The target is a DNA binding protein: MITNKLKSILALKGLTFADYARKLEIKPQSLQTKAKKNAYKISDLIEFCELTETKLSITDENNKIIIEFNKDDLL

The starting minibinder is: SNEDDKLILIITDGDSTEEAAAKARAVLAEAKKTGKAVEVELVVGGETETKTAKDLEDILLIIIWAIINFLAAKKNQ

In silico complex, binder last:
Amino acid sequence: MITNKLKSILALKGLTFADYARKLEIKPQSLQTKAKKNAYKISDLIEFCELTETKLSITDENNKIIIEFNKDDLL
Amino acid sequence: SNEDDKLILIITDGDSTEEAAAKARAVLAEAKKTGKAVEVELVVGGETETKTAKDLEDILLIIIWAIINFLAAKKNQ
């Protein structure tokens, strides 16, 4: 389910799931396993958003951004 | 003794969404600098739920958990 959303965003940006595996510095098969098991870490999603130039955030019911995460949270 | 070196994040009914987020950001930043564990206490409706996280991934997850549950609880007020 979430994997389909990630693949859709990658396609929109002209990127592939292999590009995502390279961003995470893991083998493509390891990413396929994460995808199949829905085993993404928060850090994996932060890296995804950096790769795709999108944002990872929690919003309220009015779409106000309450908190946003980025690569600096990983360093 | 000095082994109780952990950061405490307390989010309550009295917090605004901006205050809760600001406290969460501050604790996350300090946890990164210091490597300390983070204990989160969510106090809503007279109930308290506490979780502790000891690495960065768990800290991110517990902060996300706290903010999401805080927002859900405030919506039901």

Every structure here is predicted, and every outcome rests on a computed score for the modelled interface, not on a measurement.

## Mutant 1: A26N

Binder Ala26, in helix 1, makes no steady contact with the target. The replacement A26N leaves the ranking essentially unchanged. Asparagine finds no partner either, so the starting design remains the incumbent.

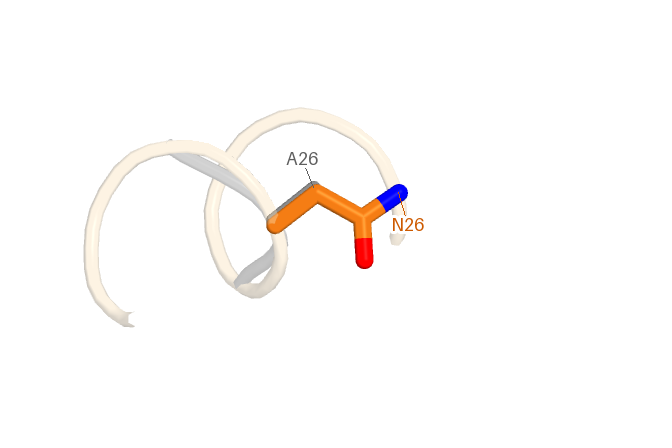
A26N, with the old side chain gray and the new one orange; target residues, blue in these close-ups, are too distant to appear. Here and below, any dashes link polar atoms that lie close in one sampled model; the description keeps to bonds found in a majority of the models.

## Mutant 2: L56R

In helix 2, Leu56 rests against target Leu74. L56R is predicted to impair binding and is dropped. Arginine hydrogen-bonds to the backbone of target Leu75, which apparently does not repay the lost hydrophobic contact.

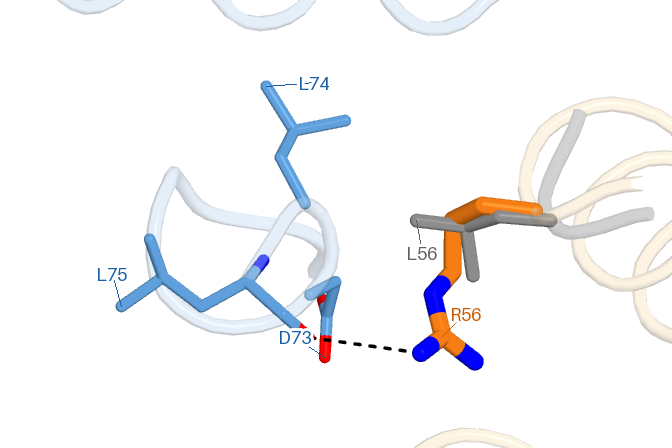
L56R beside target Asp73, Leu74 and Leu75.

## Mutant 3: E57Y and K75Y

Binder Glu57 lies against target Lys41 and Ile42, hydrogen-bonding to the Ile42 and Ser43 backbone and the Ser43 side chain. Binder Lys75 only grazes target Glu61. With both replaced by tyrosine, the design ranks far worse, and the model cannot place it reliably. Losing the carboxylate's hydrogen bonds is a plausible cause, but the two replacements cannot be separated.

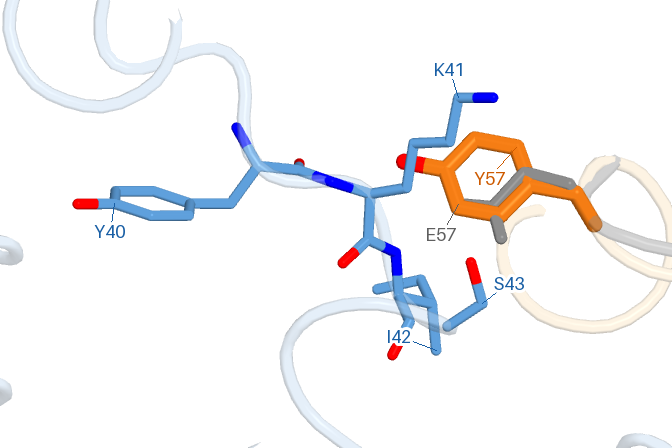
E57Y laid onto the incumbent's pose, near target Tyr40, Lys41, Ile42 and Ser43.

## Mutant 4: V43P

Val43 sits in the binder's second strand, without steady target contact. The calculation disfavors V43P. Proline makes no contact either, so the interface offers no explanation; lacking an amide hydrogen, it may disturb the binder's own strand.

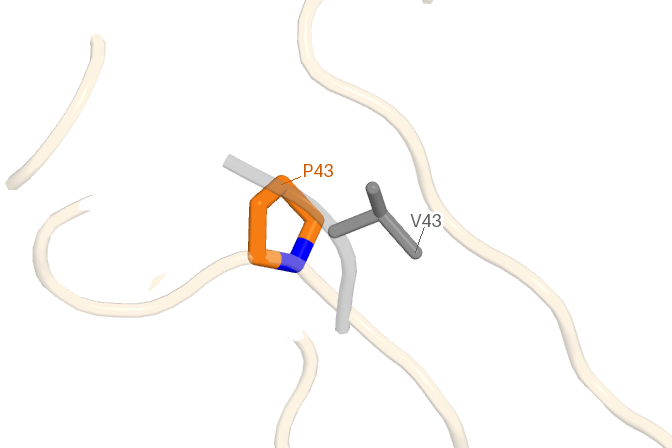
V43P, with the old binder laid onto the new pose and no target residue near enough to draw.

## Mutant 5: L60G

Leu60, in helix 2, contacts target Ile42 and Phe69. By the model, L60G is much less likely to bind, and no dependable pose emerges. Glycine probably leaves a hole between these hydrophobic residues and may also weaken the helix.

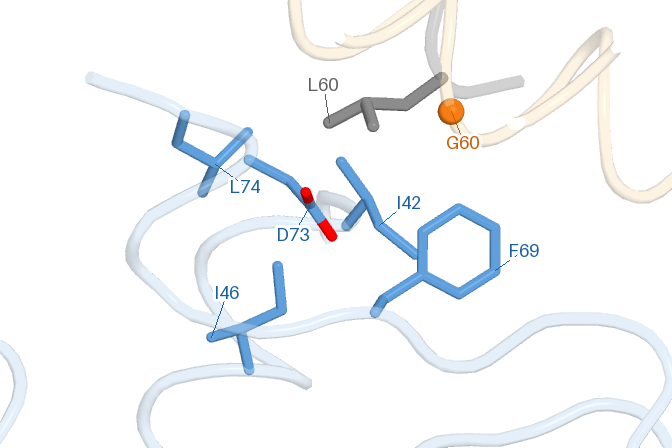
L60G facing target Ile42, Ile46, Phe69, Asp73 and Leu74.

## Mutant 6: R25E and L71E

Binder Arg25 touches target Ile67, hydrogen-bonds to the Glu68 backbone and forms a salt bridge with Asp73, while binder Leu71 leans on target Ile66. Turning both into glutamate is far inferior by the score. The binder's placement becomes uncertain. Either replacement could be responsible, since one reverses a paired charge and the other puts charge into a hydrophobic contact.

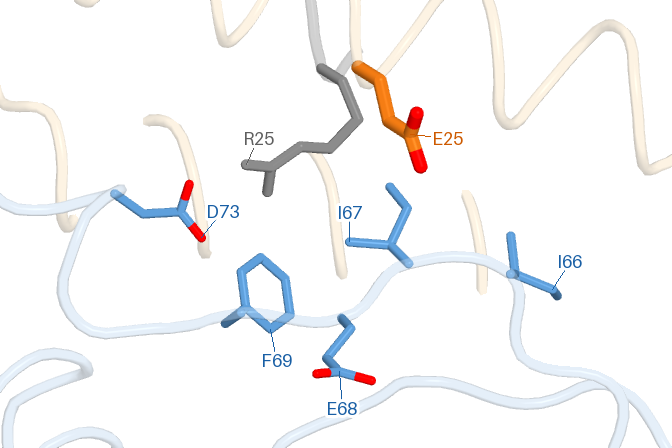
R25E near target Ile66, Ile67, Glu68, Phe69 and Asp73.

## Mutant 7: L56I

Leu56, the binder's contact with target Leu74, now becomes isoleucine. The calculation shows no real preference, and the incumbent stays. Isoleucine merely brushes target Asp73 and Leu74, suggesting that loose hydrophobic contact suffices where arginine does not.

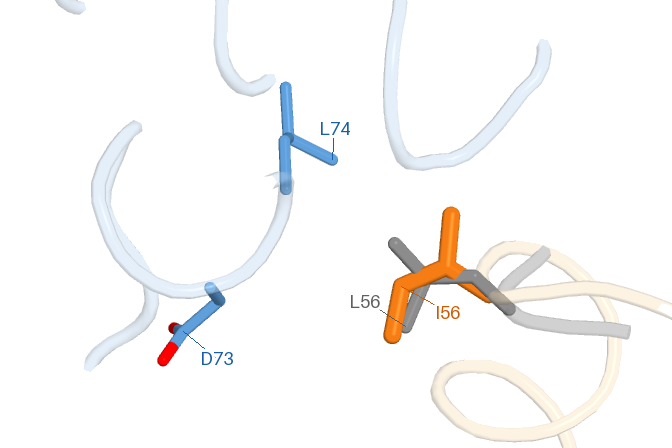
L56I beside target Asp73 and Leu74.

## Mutant 8: T17E

Thr17, in helix 1, just reaches target Ile66. T17E ranks about level with the incumbent and is not kept. Glutamate contacts target Asp60 and Ile66 and forms a salt bridge with Lys64, but repulsion from Asp60 may cancel those gains.

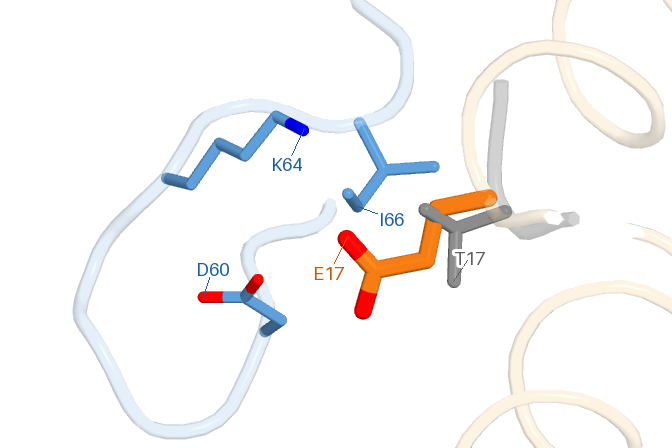
T17E among target Asp60, Lys64 and Ile66.

## Mutant 9: L28F and E57Q

Binder Leu28 sits against target Phe69 and Asp73, and Glu57 supplies the hydrogen bonds to target Ile42 and Ser43. Together, L28F and E57Q are predicted to impair binding severely. No trustworthy pose remains. The ring may crowd its neighbors, or neutral glutamine may accept backbone hydrogen bonds less well; neither is tested alone.

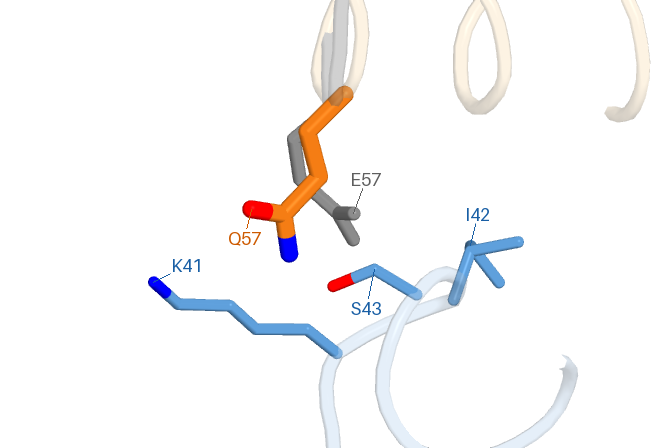
E57Q laid onto the incumbent's pose, near target Lys41, Ile42 and Ser43.

## Mutant 10: A21G and L60F

Binder Ala21 touches target Ile66, and Leu60 touches target Ile42 and Phe69. The pair A21G and L60F is predicted to improve binding and becomes the incumbent.

Phe60 keeps leucine's partners and adds target Ile46, Asp73 and Leu74, while Gly21 only skims target Ile66 and Ile67. Binder Thr17 and Leu71 now reach target Asp60. In exchange, binder Glu18 loses its salt bridge to Lys64, Leu28 its contact with Asp73, and Glu57 its bond to the Ser43 backbone. The ring plausibly fills the hydrophobic patch better, though neither replacement can be credited alone.

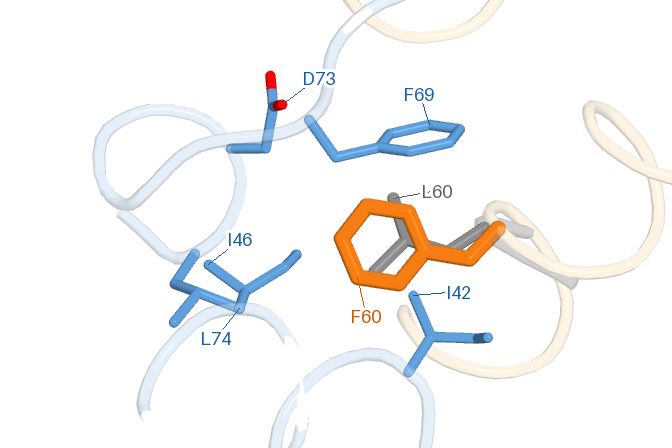
L60F against target Ile42, Ile46, Phe69, Asp73 and Leu74.

## Mutant 11: G21V

The incumbent's Gly21 lightly contacts target Ile66 and Ile67. G21V is strongly disfavored by the calculation. Valine presses on both isoleucines, and binder Glu18 regains target Lys64. However, binder Thr17, Ile63 and Ile67 lose their contacts with target Asp60, Phe69 and Ile66, respectively. The branched side chain may wedge the binder away from the target's strand.

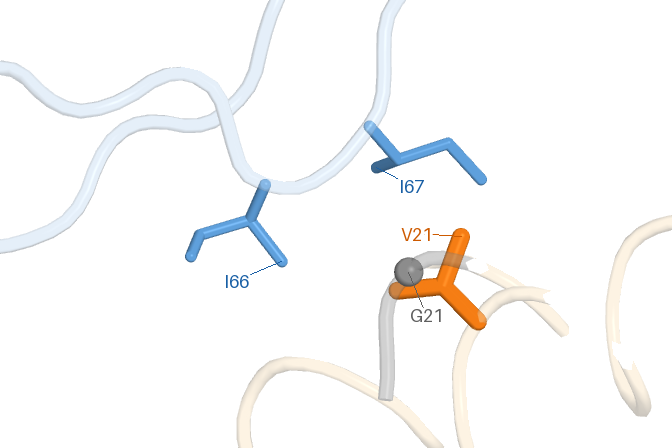
G21V beside target Ile66 and Ile67.

## Mutant 12: I64L

Ile64, in helix 2, nestles among target Ile42, Ile58 and Phe69. Its isomer leucine ranks far worse. Leu64 retains only a glancing contact with Ile58, while binder Leu61 loses Ile42 and Ile63 loses Phe69. Since size and hydrophobicity hardly change, shape is the likely issue.

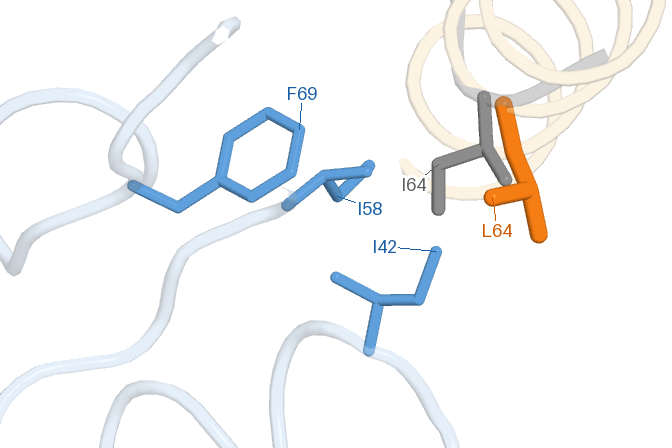
I64L among target Ile42, Ile58 and Phe69.

## Mutant 13: I67R

Binder Ile67 bridges target Ile58 and Ile66. With I67R, the model finds binding much less likely and settles on no reliable arrangement. A long, charged side chain presumably fits poorly against two isoleucines.

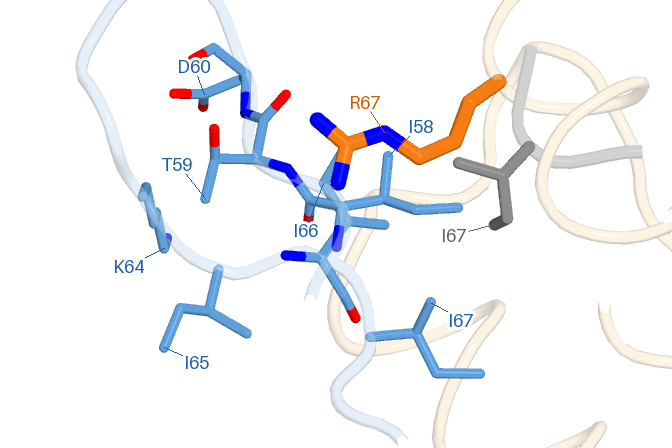
I67R laid onto the incumbent's pose, with nearby target residues including Ile58, Asp60 and Ile66.

## Mutant 14: T17E

In the incumbent carrying Gly21 and Phe60, Thr17 contacts target Asp60 and Ile66. Here T17E is superior by the score and is carried forward.

Glutamate keeps both contacts, still near Asp60's like charge but without the Lys64 salt bridge of mutant 8. Binder Leu28 regains target Asp73, Lys32 gains contact with Leu75, and Glu57 recovers the Ser43 backbone. Meanwhile binder Arg25, Ile63 and Leu71 lose touch with target Ile67, Phe69 and Asp60, respectively. Local contacts do not explain the gain; the binder may be reseating in a way that depends on the earlier replacements.

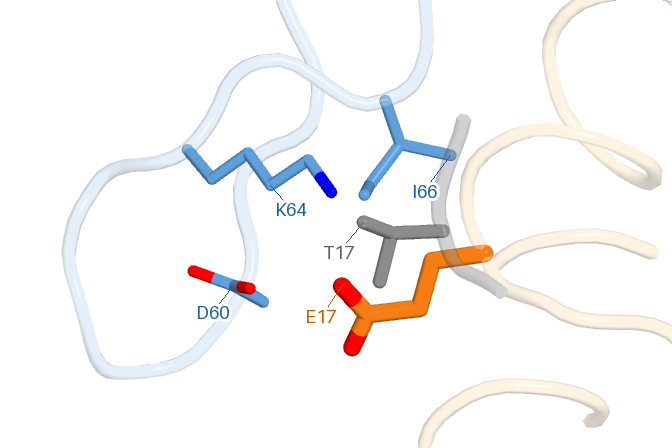
T17E near target Asp60, Lys64 and Ile66.

## Mutant 15: E17L

Binder Glu17 touches target Ile66 and the similarly charged Asp60. E17L proves inferior by the score, so glutamate stays. Leucine keeps both contacts and removes the apparent repulsion, leaving the result unexplained by contacts alone. A polar residue may simply suit this charged neighborhood better.

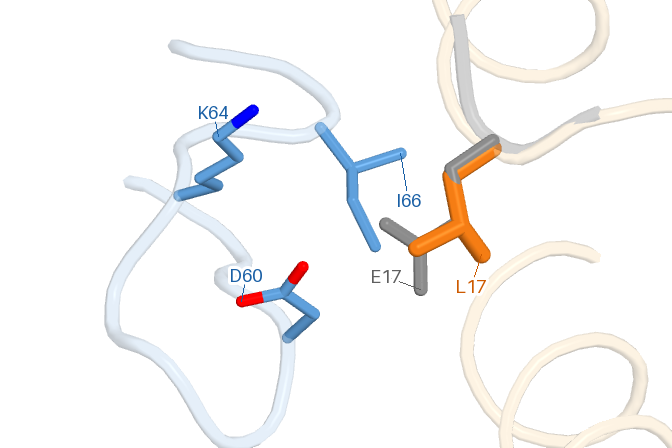
E17L near target Asp60, Lys64 and Ile66.

## Mutant 16: R25N

Binder Arg25 holds the target's Glu68 backbone by a hydrogen bond and Asp73 by a salt bridge. R25N is predicted to impair binding greatly. Asparagine merely rests on target Ile67, probably lacking the reach and charge for arginine's interactions.

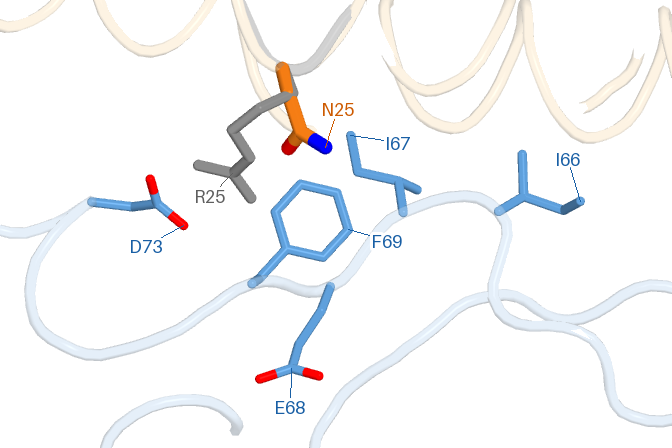
R25N near target Ile66, Ile67, Glu68, Phe69 and Asp73.

## What the predictions favor

The best design is mutant 14, combining T17E, A21G and L60F. It ranks far better than the start and has a confidently predicted interface: SNEDDKLILIITDGDSEEEAGAKARAVLAEAKKTGKAVEVELVVGGETETKTAKDLEDIFLIIIWAIINFLAAKKNQ

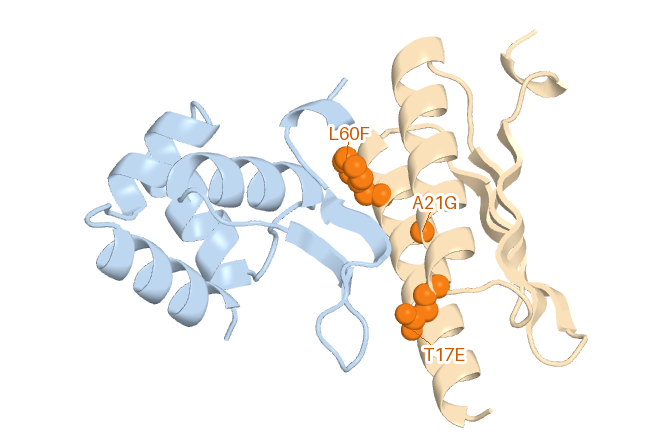
The final complex, target pale blue and binder pale orange, with side chains that differ from the start as orange spheres.

The predictions favor a closely fitted hydrophobic face on helix 2, covering target Ile42, Ile58, Ile66 and Phe69. Binder position 60 wants bulk, with phenylalanine favored in the company of Gly21. Position 64 wants isoleucine's shape, and position 67 a nonpolar side chain. Leu28, Leu61 and Leu71 complete the surface, though none is varied alone, and position 56 accepts leucine or isoleucine.

Among polar contacts, the evidence is clearest for binder Arg25, reaching target Asp73 and the Glu68 backbone. Glu57, bonded to the target's Ile42 and Ser43 backbone, looks worth keeping, although it is only ever replaced in pairs. Glutamate at position 17 helps once Gly21 and Phe60 are present.

The calculations argue against valine at binder position 21, a shorter neutral residue at 25, glycine at 60, leucine at 17 or 64, arginine at 56 or 67, and proline at strand position 43.